Our target is the IIB component of a fructose-specific phosphotransferase system from Syntrophaceae. The site we are looking at is a largely hydrophobic helix with charged residues along its edges, together with nearby loops and part of another helix.

Here is the target: MNVVLVRVDNRLIHGQILEAWVPFLQAEGIVVADDGVASDFFRETVIRMAVPREIEVIVCSVADLSKNFPGAQSEGPRSIVLFGDAGAALRAHQGGFRFERLNLGNIYSEECVVSCTPSVQLDRKELDDVLSLLRAGVAIDLRRVPTDNPPDLQSILRKVGAGEEKRL

And here is our starting design, a three-helix minibinder of 63 residues: SFKEFVKEKVDEAFERFSKRFGKSVLKSALKTLEKSVKEIRGDDPLELPYEVFEKLKEKIESL

Co-folded model of the target and the binder:
Amino acid sequence: MNVVLVRVDNRLIHGQILEAWVPFLQAEGIVVADDGVASDFFRETVIRMAVPREIEVIVCSVADLSKNFPGAQSEGPRSIVLFGDAGAALRAHQGGFRFERLNLGNIYSEECVVSCTPSVQLDRKELDDVLSLLRAGVAIDLRRVPTDNPPDLQSILRKVGAGEEKRL
Amino acid sequence: SFKEFVKEKVDEAFERFSKRFGKSVLKSALKTLEKSVKEIRGDDPLELPYEVFEKLKEKIESL
């Protein structure tokens, strides 16, 4: 597959992906790398119901993604890779699936410690996983849709860090 | 067209179900699928799985 986007989205597939990212990237495939969906025939069936026939759908576990697609993937159908959370993206990266950029599209948490954008709210665990990806050299993209122009993650984290230092 | 797209997704889903389940359990498997369809919430295009599900249900119940 030719990976044109790697995205974290708690809802996996929805309108922002199908109506904005797919046409913008001219995507030909979607890979859902999610352990819950990969082990649930019924959730996989619902995912396949939601995607147009022209788009090839692959559903796999996070471990199988890394096993079957090691290294950077730059040949074949133009594909969007979706994870349900940043932890799954980190595990895939650690397992050998390589990517230079991670899009954080839709992440919600009632225990949010950093609100990067209205649609990206990180709790402590999600933040730690995102920071681990940053340390691994993965750039973070906060666009909900291709036309967004949000501040970069580093700028947002510096504001939070400055607030934390004042407390100390 | 939307109607043609729905028909294609119904045929695809029916094939997946028929390969996975025997005829005697298809109707009970629909109940589990309905639960999964209802658990997916959100914007367009998640409305499409409801339309496909209802048509799939009609097809299986007519067996």

Along the site's main helix, the target presents F41, F42, T45, V46, M49 and A50. Every structure and binding effect we discuss is a prediction, and nothing has been measured. Each round mutates the best design so far, which we call the reference.

## Round 1

We begin with R16→Y + S36→I + V52→I, which is predicted to impair binding. In the reference, the binder's R16 forms a salt bridge with target E44, while S36 and V52 touch target F42 and M49. The variant cannot be placed reliably on the target, so we cannot tell which change hurts. We keep the starting design.

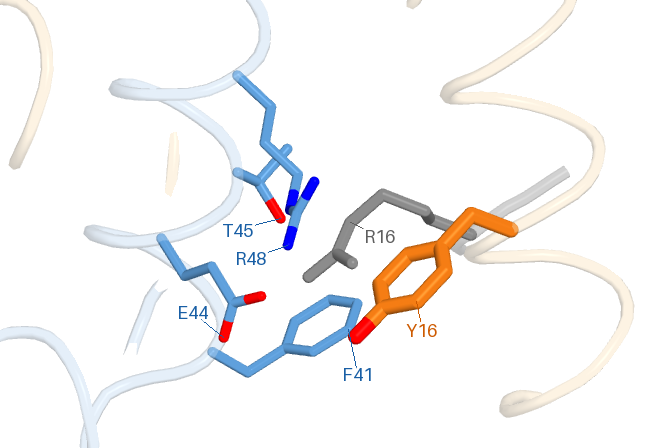
R16→Y overlaid on the reference pose, with the old side chain gray, the new one orange, and target F41, E44, T45 and R48 blue. Here and below, any dashes link polar atoms that lie close in one sampled model; the discussion ignores those that don't recur across predictions.

## Round 2

F5→V + R16→F + P49→L is predicted to improve binding. F16 gives up the salt bridge but still lies against target F41, E44 and R48, without putting a positive charge beside R48. L49 reaches target V46, M49 and A50, where proline met only A50, while V5 loses the contact with target P52. Broader hydrophobic packing plausibly outweighs the losses, and all three mutations go forward.

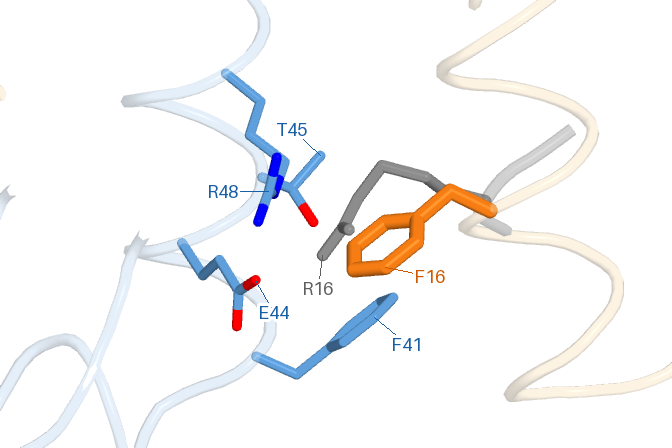
R16→F beside target F41, E44, T45 and R48.

## Round 3

With F17→L + K38→N + V52→T, binding is predicted to improve greatly. Position 17 trades target F41 for T45 and keeps F42. T52 stays on target M49, and position 38 remains outside the interface. Meanwhile, the binder's second helix loses some contact with target F42 and T45 but gains V46 and I47. It may be settling more snugly, though we cannot credit any one mutation. This becomes our reference.

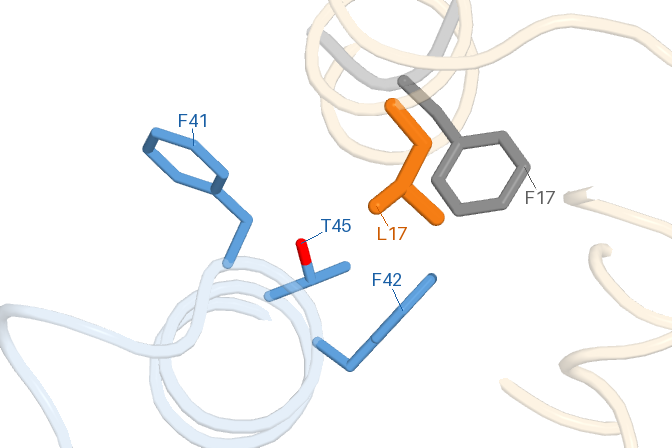
F17→L with target F41, F42 and T45.

## Round 4

Next comes A29→L + D44→Y + L46→I, predicted to impair binding sharply. L29 still meets target F42, and position 46 only grazes the target either way. The likeliest cost is at binder position 44, where tyrosine loses aspartate's salt bridge to target R11 and its hydrogen bond to the backbone of G15. The reference stands.

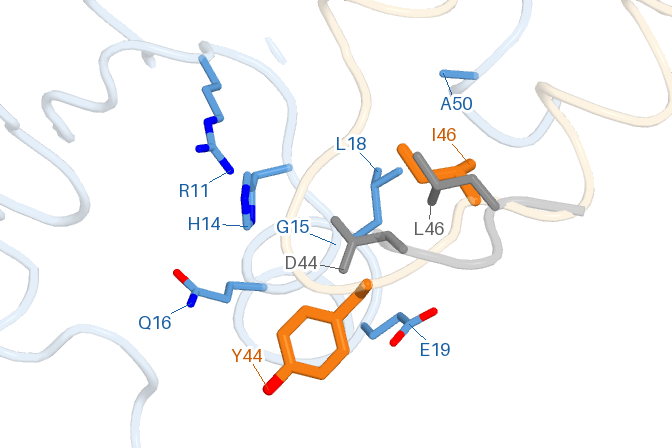
D44→Y + L46→I near target R11, G15, Q16 and L18.

## Round 5

F21→W + L26→M + R41→E is predicted to impair binding severely, leaving no dependable model of the complex. The binder's F21 rests against target F41 and F42, where tryptophan may be too bulky. L26 and R41 have little or no target contact, but we cannot rule them out. We discard all three mutations.

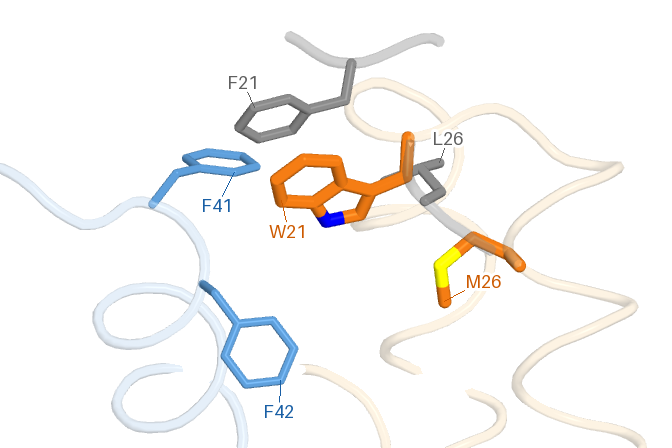
F21→W + L26→M beside target F41 and F42.

## Round 6

What about F53→T + L56→A? The pair is predicted to impair binding greatly. Both original side chains press against target M49, and shrinking them may strip its cover or loosen the binder's own core. With the variant's placement uncertain, that remains an inference. Neither is kept.

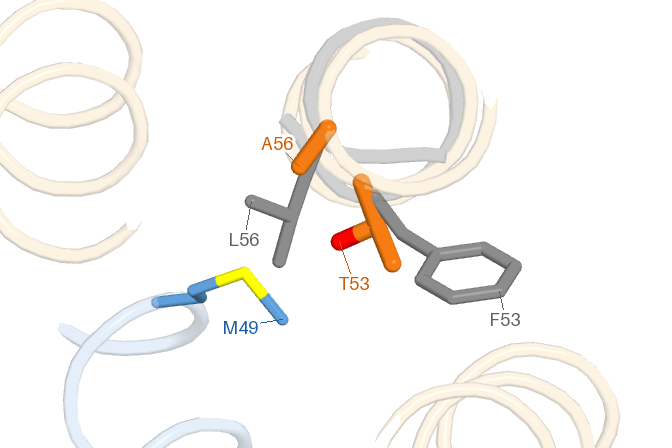
F53→T + L56→A overlaid on the reference pose at target M49.

## Round 7

For L17→F + R41→K + F53→Q, the prediction is badly impaired binding, with no trustworthy arrangement of the two chains. Phenylalanine returns where leucine meets target F42 and T45, and polar glutamine replaces a ring lying on target M49. Either seems a likelier cause than the conservative swap at binder position 41. We stay with the reference.

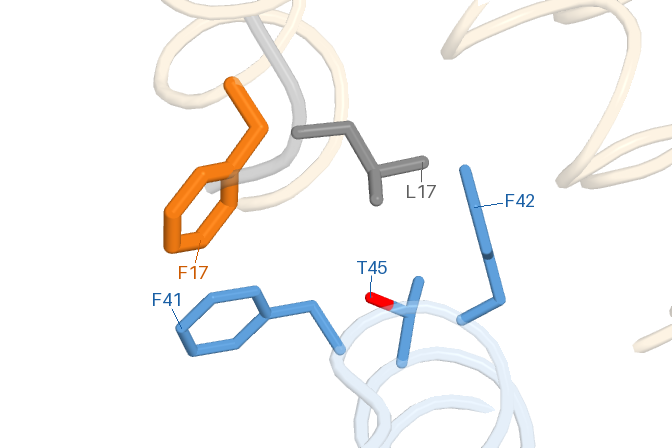
L17→F overlaid on the reference pose, with target F41, F42 and T45.

## Round 8

K9→R + S36→D + L48→Y is predicted to impair binding heavily, and we set it aside. The binder's K9 donates hydrogen bonds to the target backbone at R48 and V51, a geometry arginine may not reproduce. S36 touches target V46, and L48 only brushes the surface. We have no reliable new contacts to separate these effects.

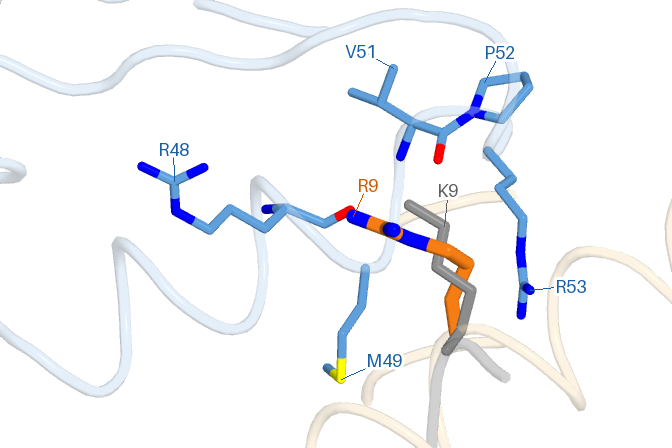
K9→R beside the target stretch from R48 to R53.

## Round 9

Now take K31→P + F53→Y, which is predicted to improve binding. Tyrosine keeps an aromatic ring on target M49, and position 31 makes no steady contact before or after. Elsewhere, binder E39 gains a backbone hydrogen bond with target R11. Proline might reshape the second helix, but the contacts at the mutated positions don't explain the gain. We adopt both.

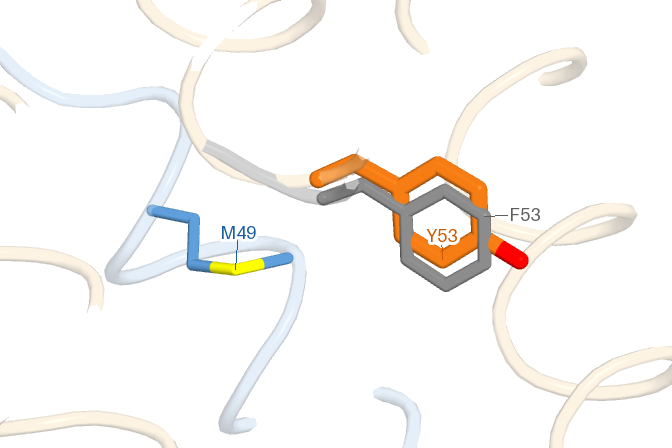
F53→Y next to target M49.

## Round 10

Together, F16→A + L46→R + L49→V are predicted to impair binding markedly. The binder's L46 by now lies against target L18 and E19, and arginine loses that contact. A16 and V49 keep their partners but offer less hydrophobic surface, while binder I40 loses a backbone hydrogen bond with target R11. These losses probably add up, and the reference holds.

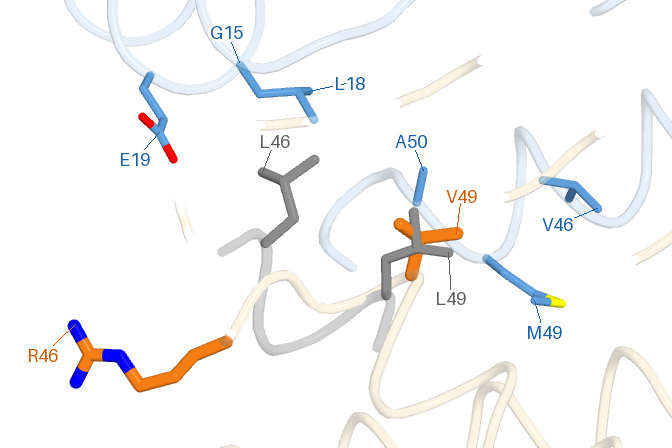
L49→V + L46→R with target L18, E19, M49 and A50.

## Round 11

F21→Y + K23→P + S36→A is predicted to leave binding about the same. The contacts agree: Y21 still meets target F41 and F42, A36 still meets target V46, and position 23 stays clear of the interface. We carry none of these forward.

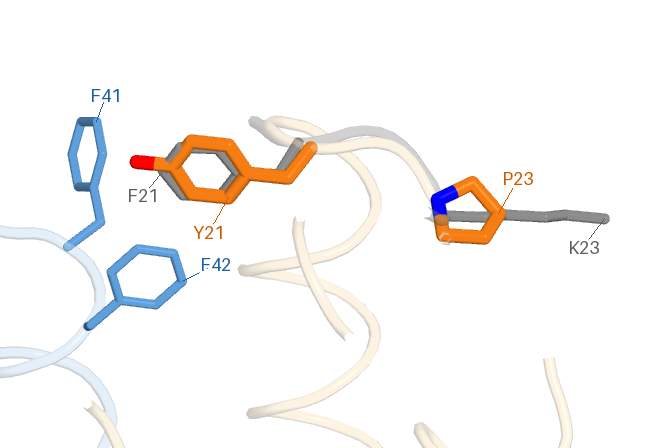
F21→Y + K23→P, shown with target F41 and F42.

## Round 12

F16→V + L17→N + R41→D is predicted to impair binding greatly, and no clear binding mode emerges. Valine removes a ring from target F41, while asparagine replaces leucine with a polar group at target F42 and T45. Both also tend to weaken helices, which may contribute. Binder R41 only skims target R11. The reference is unchanged.

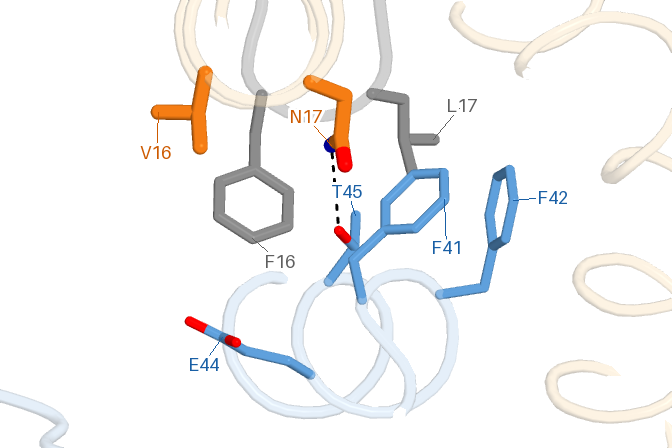
L17→N + F16→V near target F41, F42, E44 and T45.

## Round 13

We turn to K9→W + A29→Y, predicted to impair binding severely. Tryptophan is unlikely to reproduce lysine's hydrogen bonds to the target backbone, and tyrosine may crowd target F42 where alanine fits. The modelled complex is too uncertain to confirm either idea, and we drop the pair.

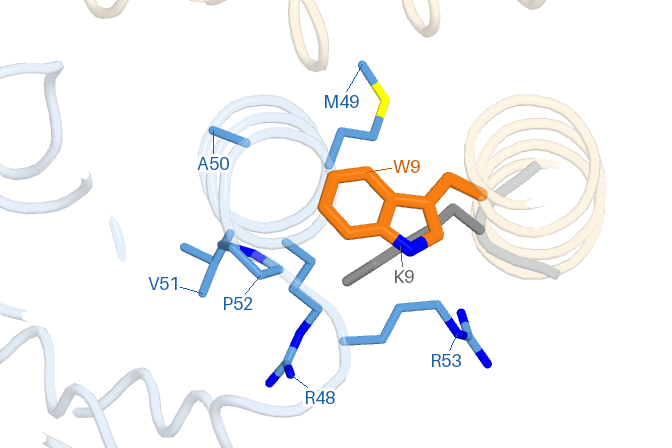
K9→W alongside target residues R48 through R53.

## Round 14

R20→Y + L33→K + I40→V is predicted to impair binding strongly, so we keep the reference. There, R20 touches target F41, L33 touches target F42, and I40 nestles among target I13, V46, I47 and A50. Lysine may bury a charge and valine may underfill that hollow, although we have no credible complex to check.

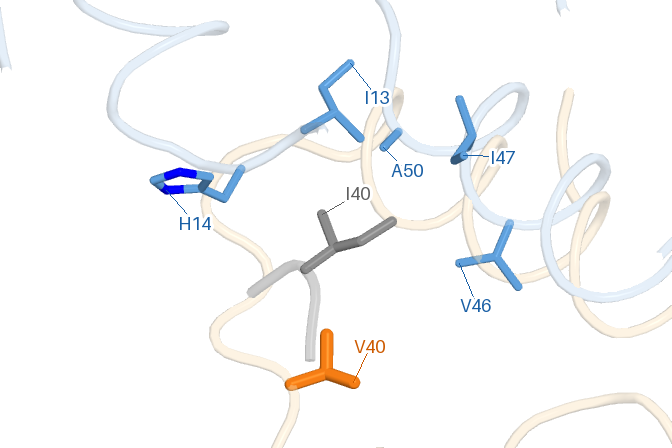
I40→V overlaid on the reference pose, among target I13, V46, I47 and A50.

## Round 15

With T32→K + L33→I + S36→D, binding is predicted to improve. K32 and I33 both stay on target F42, and K32 adds a salt bridge to target D40. D36 keeps target V46 and reaches R43, though it also sits near the like-charged D40. Binder L26 gains contact with target F42 as Y53 leaves target M49. The new charge pairing may outweigh the repulsion, and we keep all three. Notice that S36→D also appears in round 8: a losing combination does not condemn each member.

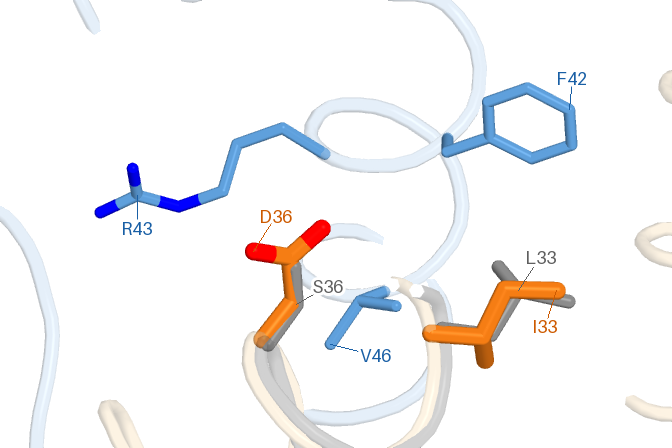
S36→D + L33→I beside target F42, R43 and V46.

## Round 16

L17→H + I33→V + L46→S is predicted to impair binding sharply, with no convincing placement on the target. In the reference, L17 and I33 flank target F42, and L46 covers target G15, L18 and E19. Each replacement is smaller or more polar, probably eroding that packing. None is retained.

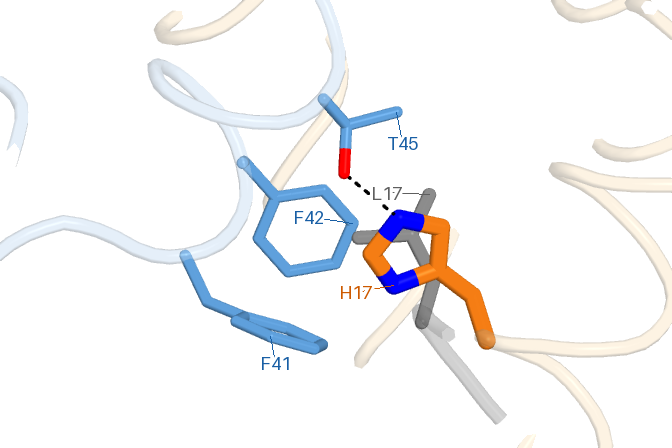
L17→H with target F41, F42 and T45.

## What this target wants

Our best design comes from round 15, and it is predicted to bind far better than the start, with a confidently modelled interface. It carries F5→V + R16→F + F17→L + K31→P + T32→K + L33→I + S36→D + K38→N + P49→L + V52→T + F53→Y.

Here is its sequence: SFKEVVKEKVDEAFEFLSKRFGKSVLKSALPKIEKDVNEIRGDDPLELLYETYEKLKEKIESL

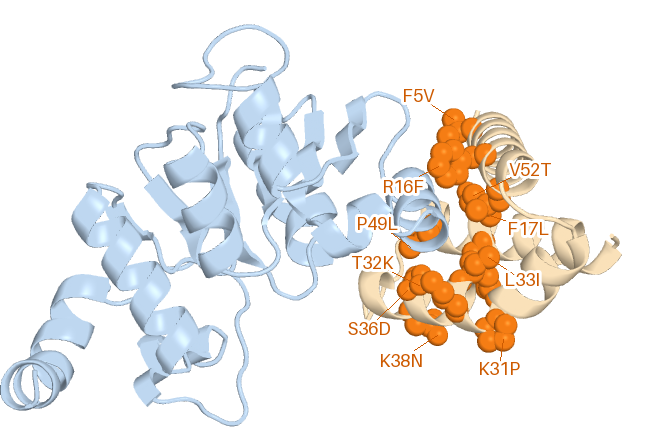
The whole final complex, with the target pale blue, the binder pale orange, and side chains that differ from the start as orange spheres.

Because the mutations come in groups, our lessons about single positions are inferences. The predictions favor hydrophobic cover along the target's main helix. Around target F41 and F42, that means aromatic rings at binder positions 16 and 21, leucine at 17, a small residue at 29, and leucine or isoleucine at 33. Further along, binder I40 fills the hollow by target V46 and I47, while L49, T52 and L56 surround target M49. An aromatic residue at binder position 53 is also favored, perhaps partly to support the fold.

At the edges, the predictions favor binder K9 for bonding to the target backbone, K32 for pairing with target D40, and D44 and L46 in the loop by target G15. They generally disfavor combinations that strip back the hydrophobic contacts, put polar side chains at binder positions 17, 33 or 46, add bulk at 29, or replace K9.